The surface that this binder covers belongs to a helix-turn-helix type 11 domain-containing protein from Flavobacteriaceae. Helix, strand and loop all contribute to it, and it mixes oily patches with both basic and acidic side chains. Nothing here has been measured: the structures, like every gain or loss in binding, are computational predictions, and whether any of these designs binds in reality is unknown.

Target sequence: MDIRVINKIHERILKESTGTPKELAYALNVSERTVYNYIKFMRLELKAPIIYNRIKDTYEYETICNINFIHIESF

The binder is an antibody Fv, a heavy and a light variable domain. Its residues are numbered sequentially along each chain, not by an antibody scheme.

Starting design: VH: QVQLKESGPGLVQPSQTLSLTCTVSGFSLTDYPVNWVRQATGRGLEWMGGVLSDTYKTYNSALKSRLTITRDTSKSQVFLKMHSLQSEDTATYYCARDNNQFLGRHYGMEAWGQGTTVTVSS VL: DIQMTQSPASLSASLGETVTIECRASEDIRDELAWYQQKPGKSPQLLIYNADNLATGVPSRFSGSGSGTQYSLKINSLQSEDVASYFCQHSRKGRFTFGGGTKLELK

Co-folded model of the target and the binder:
């Protein structure tokens, strides 16, 4: 899982502007299968409250979701 | 293993209210919505409606005025109630599992109940 | 609501022939189309999802194609177990509409 791709998906979900899985795949330059794998990972492993809105053609968060990446420093 | 089973009365009279139950196992209703589909003998399939969440339900426009679909996720049950039955409501009634609620894949309805036949006698 | 027009309504073919069933939507359904097979007295079974993906366990002699408003189901090398009714169905905008069905019979 590429954290940069996760962040791009997260930002688009926050704006409720991902489009369909096919449209999101095109925007990210990945396959539809890759989109489903990232959505599944975010939902099941990161516990992001993702749903797919079939009326608006977008992924949404059902509740408030923050994804924070912590800068790791070497000592 | 995924299973769906419809239950309810086989014979009803005109103007009565139909009540059907779909009992599911092998999946959670919070992950997979369930739809109702009916089929008159020798006729095509007619989608009736489904419950996507407790606050979001979709209905066939032709049936909406007399149709209510609800669910109890803790009991793994989906309910259909339809008022003002007439002879054209005689059909086999199926419940079928919808797509996963979060993936956005369009798999169609992969799992169906065996159906329950409802006859509206004159 | 999106209407689905399915043709032909009935069709006779011989074993080993190739048959094609058509489905037309009243507006763009963006490949959100499924095909079902229903044998007499049985529940429908999913054949094709997302216009051209085979469902699990479906023989490769079945294929789906099309885009926009026009879609097809093709059955190559017809087998006796393929005698059934076939239905297309869109799933746009949280709603479903089935085509009128095609009854396939052997000559």
């Amino acid at each position: 899982m590429d954290i940069r791709v996760i962040n791009k998906i997260h930002e688009r979900i926050l704006k409720e502007s991902t489009g369909t899985p096919k449209e999101l795949a095109y925007a990210l330059n990945v396959s539809e299968r890759t989109v489903y794998n990232y959505i599944k990972f975010m939902r099941l492993e990161l516990k992001a409250p993702i749903i797919y809105n079939r009326i608006k053609d977008t992924y949404e968060y059902e509740t408030i979701c923050n994804i924070n990446f912590i800068h790791i420093e070497s000592f | 293993q995924v299973q769906l089973k419809e239950s309810g009365p086989g014979l009803v009279q005109p103007s009565q209210t139909l009540s059907l139950t779909c009992t599911v196992s092998g999946f959670s209703l919070t992950d997979y919505p369930v739809n109702w589909v009916r089929q008159a003998t020798g006729r095509g399939l007619e989608w009736m409606g489904g419950v996507l969440s407790d606050t979001y339900k979709t209905y066939n426009s032709a049936l909406k005025s007399r149709l209510t679909i609800t669910r109890d996720t803790s009991k793994s049950q989906v309910f259909l109630k339809m008022h003002s039955l007439q002879s054209e409501d005689t059909a086999t009634y199926y419940c079928a599992r919808d797509n996963n609620q979060f993936l956005g894949r369009h798999y169609g309805m992969e799992a169906w109940g065996q159906g329950t036949t409802v006859t509206v006698s004159s | 609501d999106i209407q689905m027009t399915q043709s032909p309504a009935s069709l006779s073919a011989s074993l080993g022939e190739t048959v094609t069933i058509e489905c037309r939507a009243s507006e763009d359904i963006r490949d959100e189309l499924a095909w079902y097979q229903q044998k007499p007295g049985k529940s429908p079974q999913l054949l094709i999802y997302n216009a051209d993906n085979l469902a699990t366990g479906v023989p490769s002699r079945f294929s789906g194609s099309g885009s926009g408003t026009q879609y097809s189901l093709k059955i190559n090398s017809l087998q006796s177990e393929d005698v059934a009714s076939y239905f297309c169905q869109h799933s746009r905008k949280g709603r479903f509409t089935f085509g009128g069905g095609t009854k396939l019979e052997l000559k």

In the starting model, heavy CDR-H3 crosses the middle of the site. Heavy Phe102 packs against target Arg43 and Leu44, heavy Leu103 against target Lys40, and heavy Arg105 against target Tyr36. The backbones of heavy Gln101 and heavy Leu103 hydrogen-bond to target Tyr52 and Tyr59. Charge pairs surround this core: heavy Asp98 with target Arg54, light Arg30 with target Glu23 and Asp57, light Asp31 with target Lys22, and light Arg92 with target Asp57. Light Glu32 sits less comfortably, its negative charge close to that of target Asp57. This design is the first template, and each mutant is compared with the template of its moment.

Trial 1 combines heavy Gly104→Ser + light Arg92→Lys + light Phe96→Leu. Seemingly, the mutant's predicted affinity for the target is much lower than the template's, so the template stays. Heavy Gly104, in CDR-H3, lies lightly against target Pro21, Tyr36, Tyr52 and Tyr59. In CDR-L3, light Arg92 pairs with target Asp57 and light Phe96 grazes target Arg54. The mutant has no reliably modelled pose, so its new contacts cannot be read. Lysine keeps the positive charge of arginine, so lost charge does not explain the result, and the three changes cannot be separated.

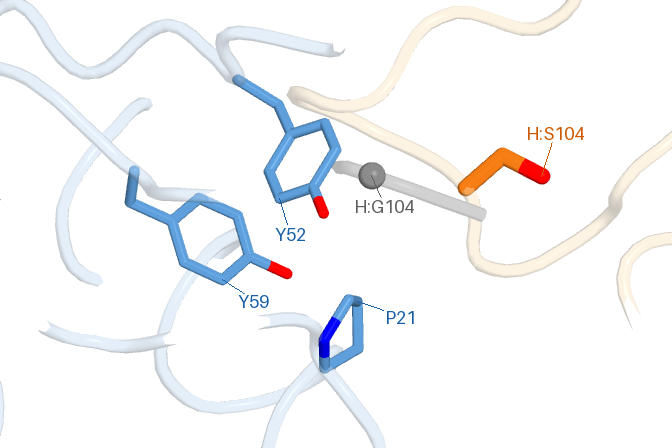
Heavy Gly104→Ser beside target Pro21, Tyr52 and Tyr59, with the mutant laid onto the earlier pose; the old side chain is gray, the new one orange and the target's residues blue. Here and below, any dashes link polar atoms that lie close in one sampled model; the description keeps to bonds found in a majority of the models.

Trial 2 changes two neighbors in CDR-H3. Heavy Gln101→Tyr + heavy Phe102→Glu — predicted call: much worse. The template is kept. Before the changes, heavy Gln101 bonds backbone to backbone with target Tyr52, while heavy Phe102 packs on target Arg43 and Leu44. The model does not settle on a placement for the mutant. A likely factor is that glutamate, charged and polar, is a poor substitute for phenylalanine against Leu44, though the tyrosine beside it may share the blame.

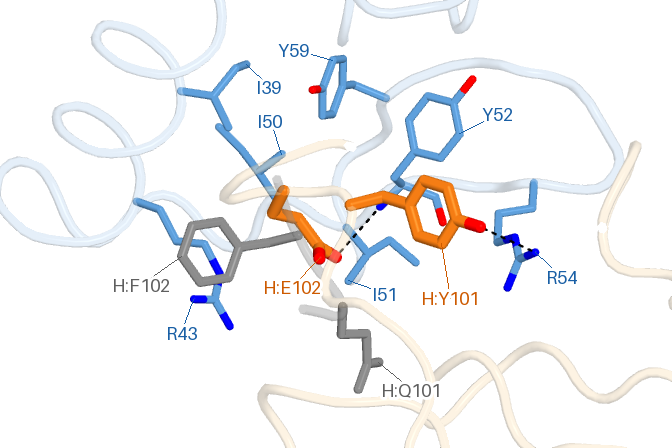
Heavy Gln101→Tyr and heavy Phe102→Glu near target Arg43, Ile51 and Tyr52.

Trial 3 makes a single change in CDR-L1. Light Arg30→Tyr is worth a look, because it greatly impairs predicted binding to the target; the template remains in place. Light Arg30 forms salt bridges with target Glu23 and Asp57. The pose of the tyrosine mutant is too uncertain to interpret, but tyrosine carries no positive charge with which to answer two acids, and that probably accounts for much of the loss.

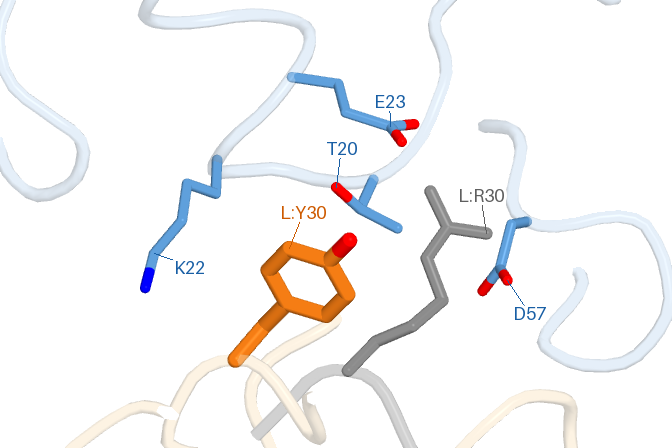
Light Arg30→Tyr facing target Glu23 and Asp57, with Thr20 and Lys22 nearby.

Trial 4 joins a change in CDR-H2 to two in CDR-H3. After heavy Asp54→Ser + heavy Gln101→Phe + heavy Phe102→Trp, the binder is predicted to hold on to the target more tightly than the template does, and this mutant becomes the new template. Heavy Asp54 has no lasting partner, whereas Ser54 hydrogen-bonds to target Glu62. Phe101 keeps the backbone bond to target Tyr52 and adds packing on target Ile51. Trp102 spreads over target Ile39, Lys40, Arg43 and Leu44, where phenylalanine reaches only the last two. The larger aromatic surface plausibly helps, but the gain belongs to the three changes together.

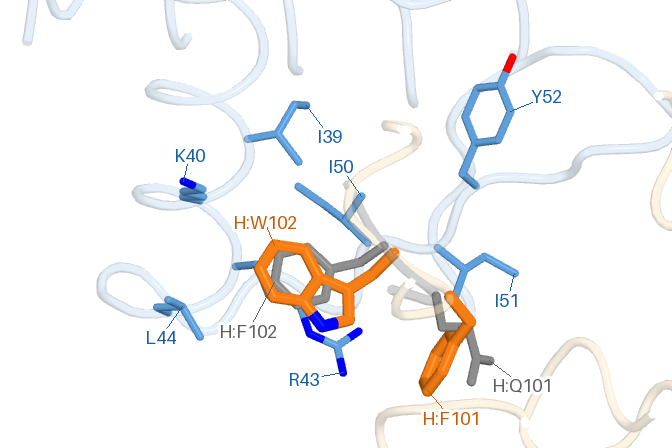
Heavy Gln101→Phe and heavy Phe102→Trp against target Ile39, Lys40, Arg43, Leu44 and Ile51.

Trial 5 turns to CDR-H2 with one change. The verdict on heavy Leu52→Asn is strongly reduced binding, as modelled, and the template does not move. Leu52 packs on target Arg54; Asn52 keeps no steady contact with the target at all. The smaller, more polar side chain seems unable to replace leucine's packing, and since nothing else is altered, the loss can be assigned to this position.

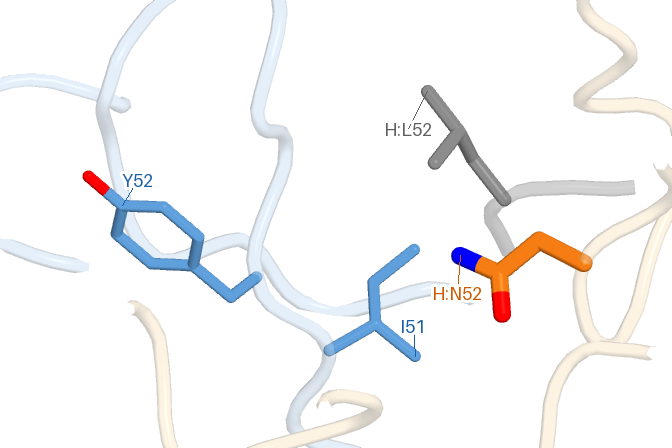
Heavy Leu52→Asn near target Ile51 and Tyr52, with the old binder laid onto the new pose.

Trial 6 works along CDR-H3. The heavy Asn99→Ile + heavy Phe101→Asn + heavy Trp102→Phe mutant is predicted to be about as strong a binder as the template, which is retained. Residue 99 only grazes target Arg54, before and after. Asn101 gives up the packing on target Ile51 but keeps the backbone bond to Tyr52 and adds a hydrogen bond to target Arg43. Phe102 covers target Arg43, Leu44 and Ile50, losing Ile39 and Lys40. Elsewhere, the backbones of heavy Thr30 and Ser54 gain bonds to target Arg43 and Glu62, while heavy Leu103 loses its packing on Lys40 and light Arg30 its bridge to Glu23. Gains and losses appear to balance.

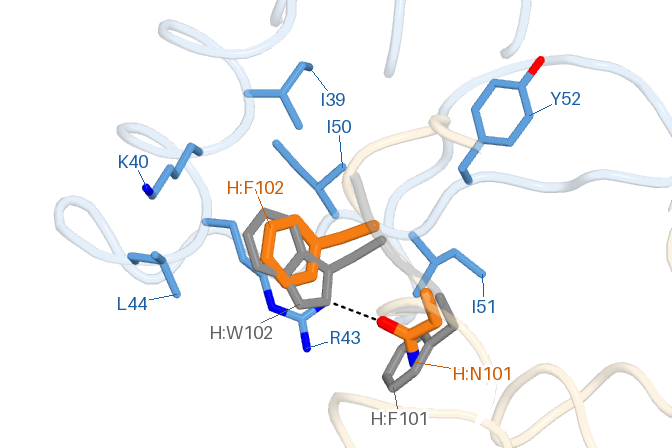
Heavy Phe101→Asn and heavy Trp102→Phe among target Ile39, Arg43, Leu44, Ile50 and Ile51.

Trial 7 pairs a CDR-H3 change with one in CDR-L3. Seemingly, the heavy Leu103→Phe + light Lys93→Ala mutant has a much lower predicted affinity than the template, which stands. Leu103 packs on target Tyr36, Ile39 and Lys40; Phe103 keeps only Tyr36, along with the backbone bond to target Tyr59. Light residue 93 merely brushes target Arg54 and Ile55 in either form. New contacts from heavy Ser54, Tyr56 and Trp102 to target Glu62, Glu60 and Ile50 do not rescue the mutant. The bulkier ring seems to suit this spot less well than leucine, although the light-chain change clouds the reading.

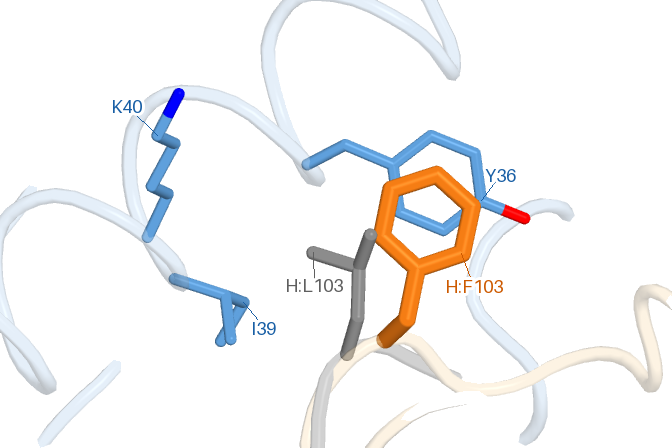
Heavy Leu103→Phe beside target Tyr36, Ile39 and Lys40.

Trial 8 returns to CDR-H2. Heavy Leu52→Phe — predicted call: no real difference. The template is unchanged. Both side chains pack on target Arg54, and no other contact shifts. Phenylalanine, like leucine, is nonpolar and large enough to cover the arginine, which fits the even result.

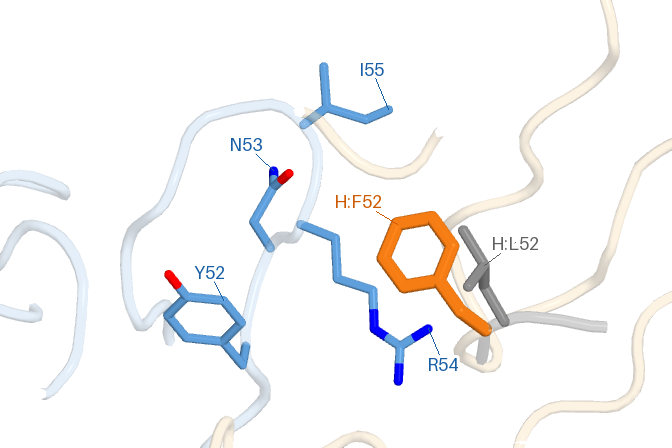
Heavy Leu52→Phe over target Arg54, with Tyr52, Asn53 and Ile55 nearby.

Trial 9 tests another side chain at the same place. Heavy Leu52→Tyr is worth a look, because it improves predicted binding to the target, and it is carried forward as the new template. Tyr52 packs on target Arg54 as leucine does and also hydrogen-bonds to it. The mutant pays for this elsewhere, losing a salt bridge between heavy Asp31 and target Arg43 and the bond from heavy Ser54 to target Glu62. Tyrosine's mix of aromatic surface and polarity probably suits the arginine well enough to outweigh those losses.

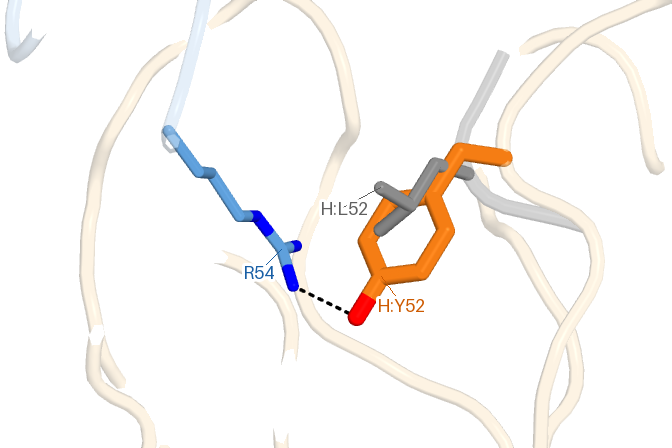
Heavy Leu52→Tyr at target Arg54.

Trial 10 places two changes in CDR-H3. After heavy Asn99→Lys + heavy Leu103→Ile, the binder is predicted to hold on to the target much more loosely than the template does, so the template is kept. Lys99 touches target Arg54 as lightly as Asn99 did. Ile103 retains target Tyr36, Lys40 and the backbone bond to Tyr59 but loses Ile39, and heavy Arg105 drops its packing on Tyr36. Heavy Thr30, Asp31 and Ser54 gain polar contacts with target Arg43 and Glu62, to no evident benefit. A second positive charge near Arg54 may be part of the cost; how much is due to isoleucine is unclear.

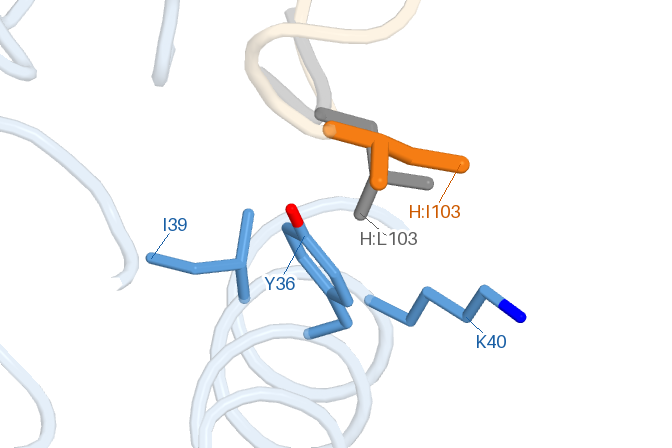
Heavy Leu103→Ile beside target Tyr36, Ile39 and Lys40.

Trial 11 also involves two CDR-H3 residues. The verdict on heavy Asp98→Thr + heavy Trp102→Tyr is sharply reduced binding, by prediction, and the template holds. Asp98 forms a salt bridge with target Arg54, and Trp102 packs on target Ile39, Lys40, Arg43 and Leu44. The model gives no dependable picture of their replacements. Uncharged threonine cannot maintain the salt bridge, a probable cause of weakening, but the tryptophan is altered at the same time.

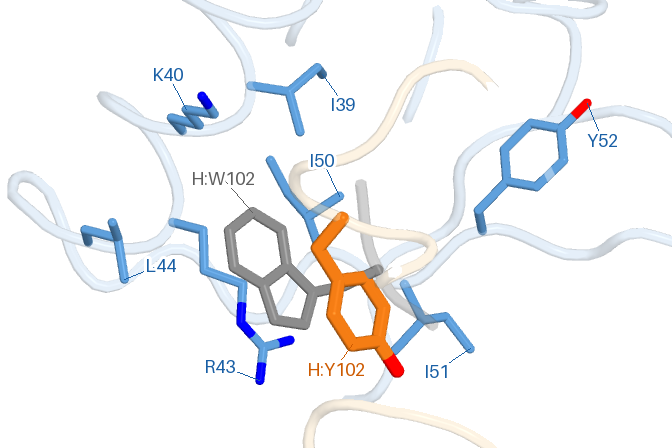
Heavy Trp102→Tyr among target Ile39, Lys40, Arg43 and Leu44, with the mutant laid onto the earlier pose.

Trial 12 alters adjacent residues of the same loop. The heavy Leu103→Pro + heavy Gly104→Leu mutant is predicted to be a much weaker binder than the template, which remains. Leu103 supplies packing on target Tyr36, Ile39 and Lys40 and a backbone bond to Tyr59; Gly104 rests lightly on Pro21, Tyr36, Tyr52 and Tyr59. Where the new residues go is not modelled with confidence. Leucine is far bulkier than glycine, and there may be little room for it so close to the target, but the proline could be equally harmful.

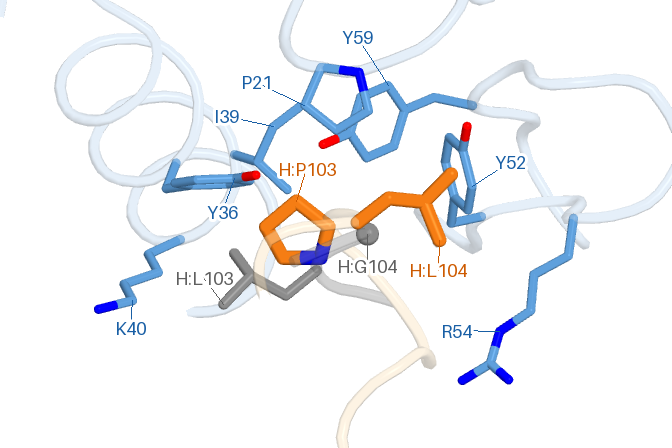
Heavy Leu103→Pro and heavy Gly104→Leu near target Tyr36, Ile39, Tyr52 and Tyr59, with the mutant laid onto the earlier pose.

Trial 13 reaches across CDR-H2 and CDR-H3. Seemingly, the heavy Tyr52→Gly + heavy Gly104→Phe mutant has a far lower predicted affinity than the template, and the template is not replaced. Tyr52 packs on and hydrogen-bonds to target Arg54; Gly52 has no steady contact. Phe104 does pack on target Tyr52 and Arg54, yet this does not compensate. Glycine has no side chain to offer Arg54, which likely contributes, though the bulk added at 104 may matter too.

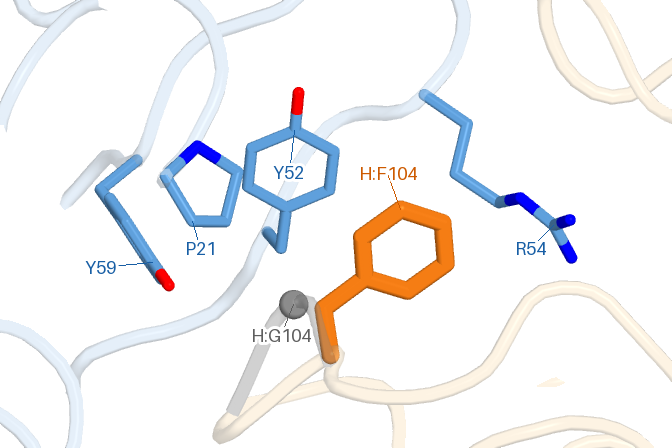
Heavy Gly104→Phe beside target Pro21, Tyr52, Arg54 and Tyr59.

Trial 14 spans the same two loops. Heavy Tyr56→Phe + heavy Trp102→Glu + heavy His106→Ile — predicted call: much worse. The template carries on. In it, Tyr56 and His106 have no steady contact with the target, while Trp102 packs on Ile39, Lys40, Arg43 and Leu44. The mutant's pose is unresolved. Replacing a broad aromatic side chain with a charged one is the most suspect change, but the trial does not isolate it.

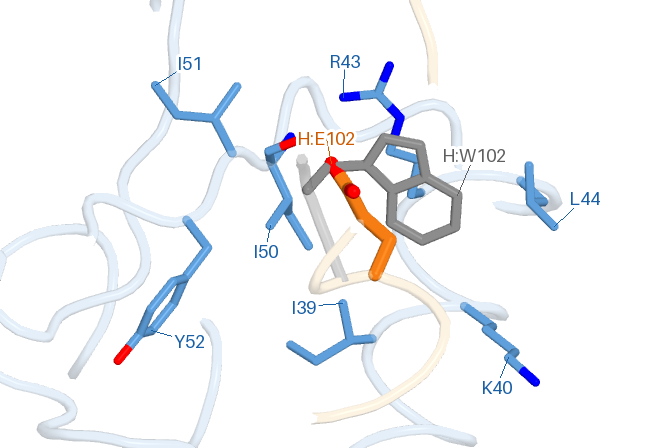
Heavy Trp102→Glu among target Ile39, Lys40, Arg43 and Leu44, with the mutant laid onto the earlier pose.

Trial 15 changes one residue late in CDR-H3. Heavy His106→Asn is worth a look, because it impairs predicted binding to the target, plainly though not drastically; the template stays. His106 has no steady target contact, and Asn106 just reaches Arg54. Heavy Asp31 regains its salt bridge with target Arg43, but light Arg30 loses the one with target Asp57. That lost charge pair may explain the decline, since the direct contacts of residue 106 do not.

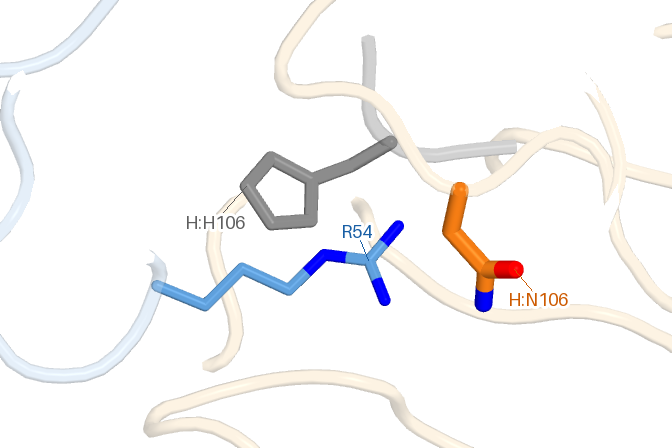
Heavy His106→Asn near target Arg54.

Trial 16 couples CDR-H3 with CDR-L3. After heavy Trp102→Met + light Arg92→Lys, the binder is expected to hold on to the target much more loosely than the template does, and the template is retained. Trp102 provides the broad packing already described, and light Arg92 the salt bridge with target Asp57. No trustworthy pose shows what succeeds them. Methionine is nonpolar but smaller than tryptophan and not aromatic, so it may cover the patch less fully; the lysine's share is unknown.

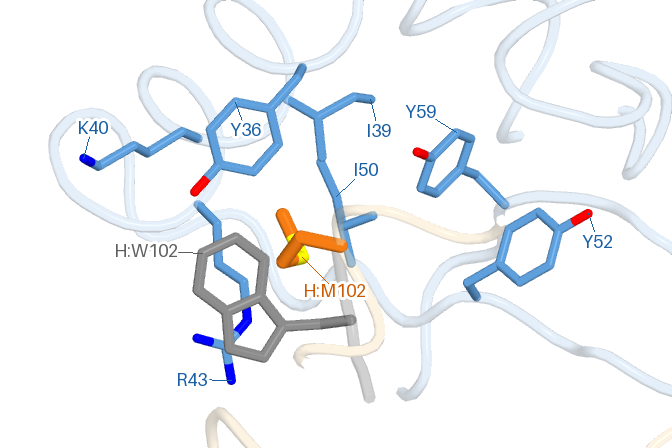
Heavy Trp102→Met near target Ile39, Lys40, Arg43 and Ile50.

Trial 17 joins CDR-H1 to CDR-H3. The verdict on heavy Tyr32→Asn + heavy Phe101→Gln is improved binding, again as predicted, and this mutant becomes the template. Residue 32 has no steady target contact in either form. Phe101 gives up its packing on target Ile51 and its backbone-to-backbone bond; the side chain of Gln101 instead hydrogen-bonds to the backbone of target Tyr52. Around them, heavy Asp31 pairs with target Arg43, heavy Ser53 packs on Ile51 and Glu62, and light Glu32 no longer crowds target Asp57. These shifts suggest better-matched charges, but the trial cannot say which change brings them about.

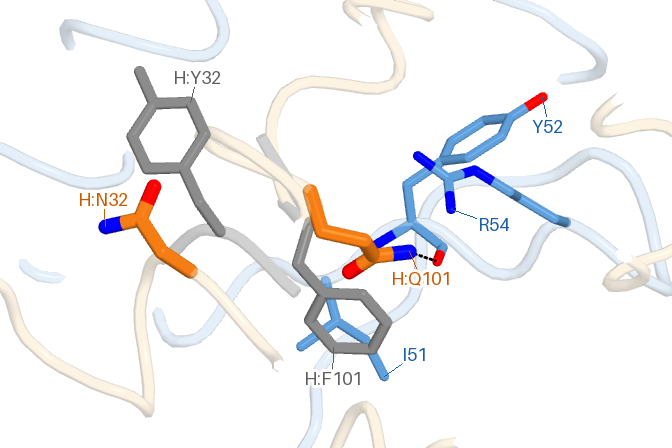
Heavy Tyr32→Asn and heavy Phe101→Gln near target Ile51, Tyr52 and Arg54.

Trial 18 makes one change in CDR-H2. The heavy Thr58→Asn mutant is predicted to be no different from the template in binding, to within a small margin, and the template is kept. Both residues pack on target Ile55. The backbone of light Gly94 gains a bond to the backbone of target Arg54, while heavy Ser53 loses its packing on Glu62. The two side chains are both small and polar, consistent with an even exchange.

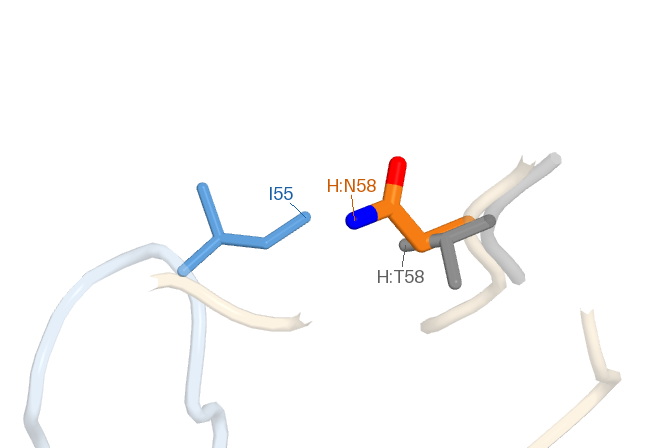
Heavy Thr58→Asn against target Ile55.

The best design overall is therefore the mutant from trial 17, predicted to bind far better than the starting design. It differs from that design by heavy Tyr32→Asn, Leu52→Tyr, Asp54→Ser and Phe102→Trp; position 101 has returned to its original glutamine.

Final design: VH: QVQLKESGPGLVQPSQTLSLTCTVSGFSLTDNPVNWVRQATGRGLEWMGGVYSSTYKTYNSALKSRLTITRDTSKSQVFLKMHSLQSEDTATYYCARDNNQWLGRHYGMEAWGQGTTVTVSS VL: DIQMTQSPASLSASLGETVTIECRASEDIRDELAWYQQKPGKSPQLLIYNADNLATGVPSRFSGSGSGTQYSLKINSLQSEDVASYFCQHSRKGRFTFGGGTKLELK

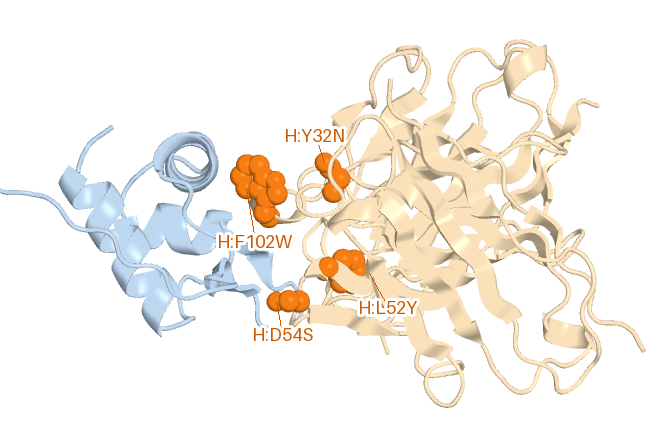
The whole final complex, with the target pale blue, the binder pale orange and the side chains that differ from the start shown as orange spheres.

What this target wants, as far as the predictions go, is an oily, aromatic center held in a frame of matched charges. At heavy 102 they favor a large aromatic side chain over target Ile39, Lys40, Arg43 and Leu44. Tryptophan serves in the best design and phenylalanine is tolerated; glutamate, methionine and tyrosine appear only in much weaker mutants, always alongside other changes. Heavy 103 favors leucine: phenylalanine, isoleucine and proline all accompany large losses, though never alone. Glycine is the safe choice at heavy 104, where serine, leucine and phenylalanine fare badly in combination.

Heavy 52 gives the clearest lesson. It needs a side chain that covers target Arg54, and tyrosine, which can also hydrogen-bond, is favored over leucine or phenylalanine; asparagine alone is very costly. Heavy 101 is more permissive, with glutamine, phenylalanine and asparagine all found in successful or neutral combinations.

For charge, the predictions favor keeping light Arg30 opposite target Glu23 and Asp57, the one charged position tested alone. Heavy Asp98 opposite Arg54 and light Arg92 opposite Asp57 look worth keeping too, on less certain evidence. Serine at heavy 54 can bond with target Glu62, and histidine at heavy 106 is better left in place. Above all, the predictions advise against putting a charged side chain into the oily center, bulk at heavy 104, or a small polar residue where Arg54 needs cover.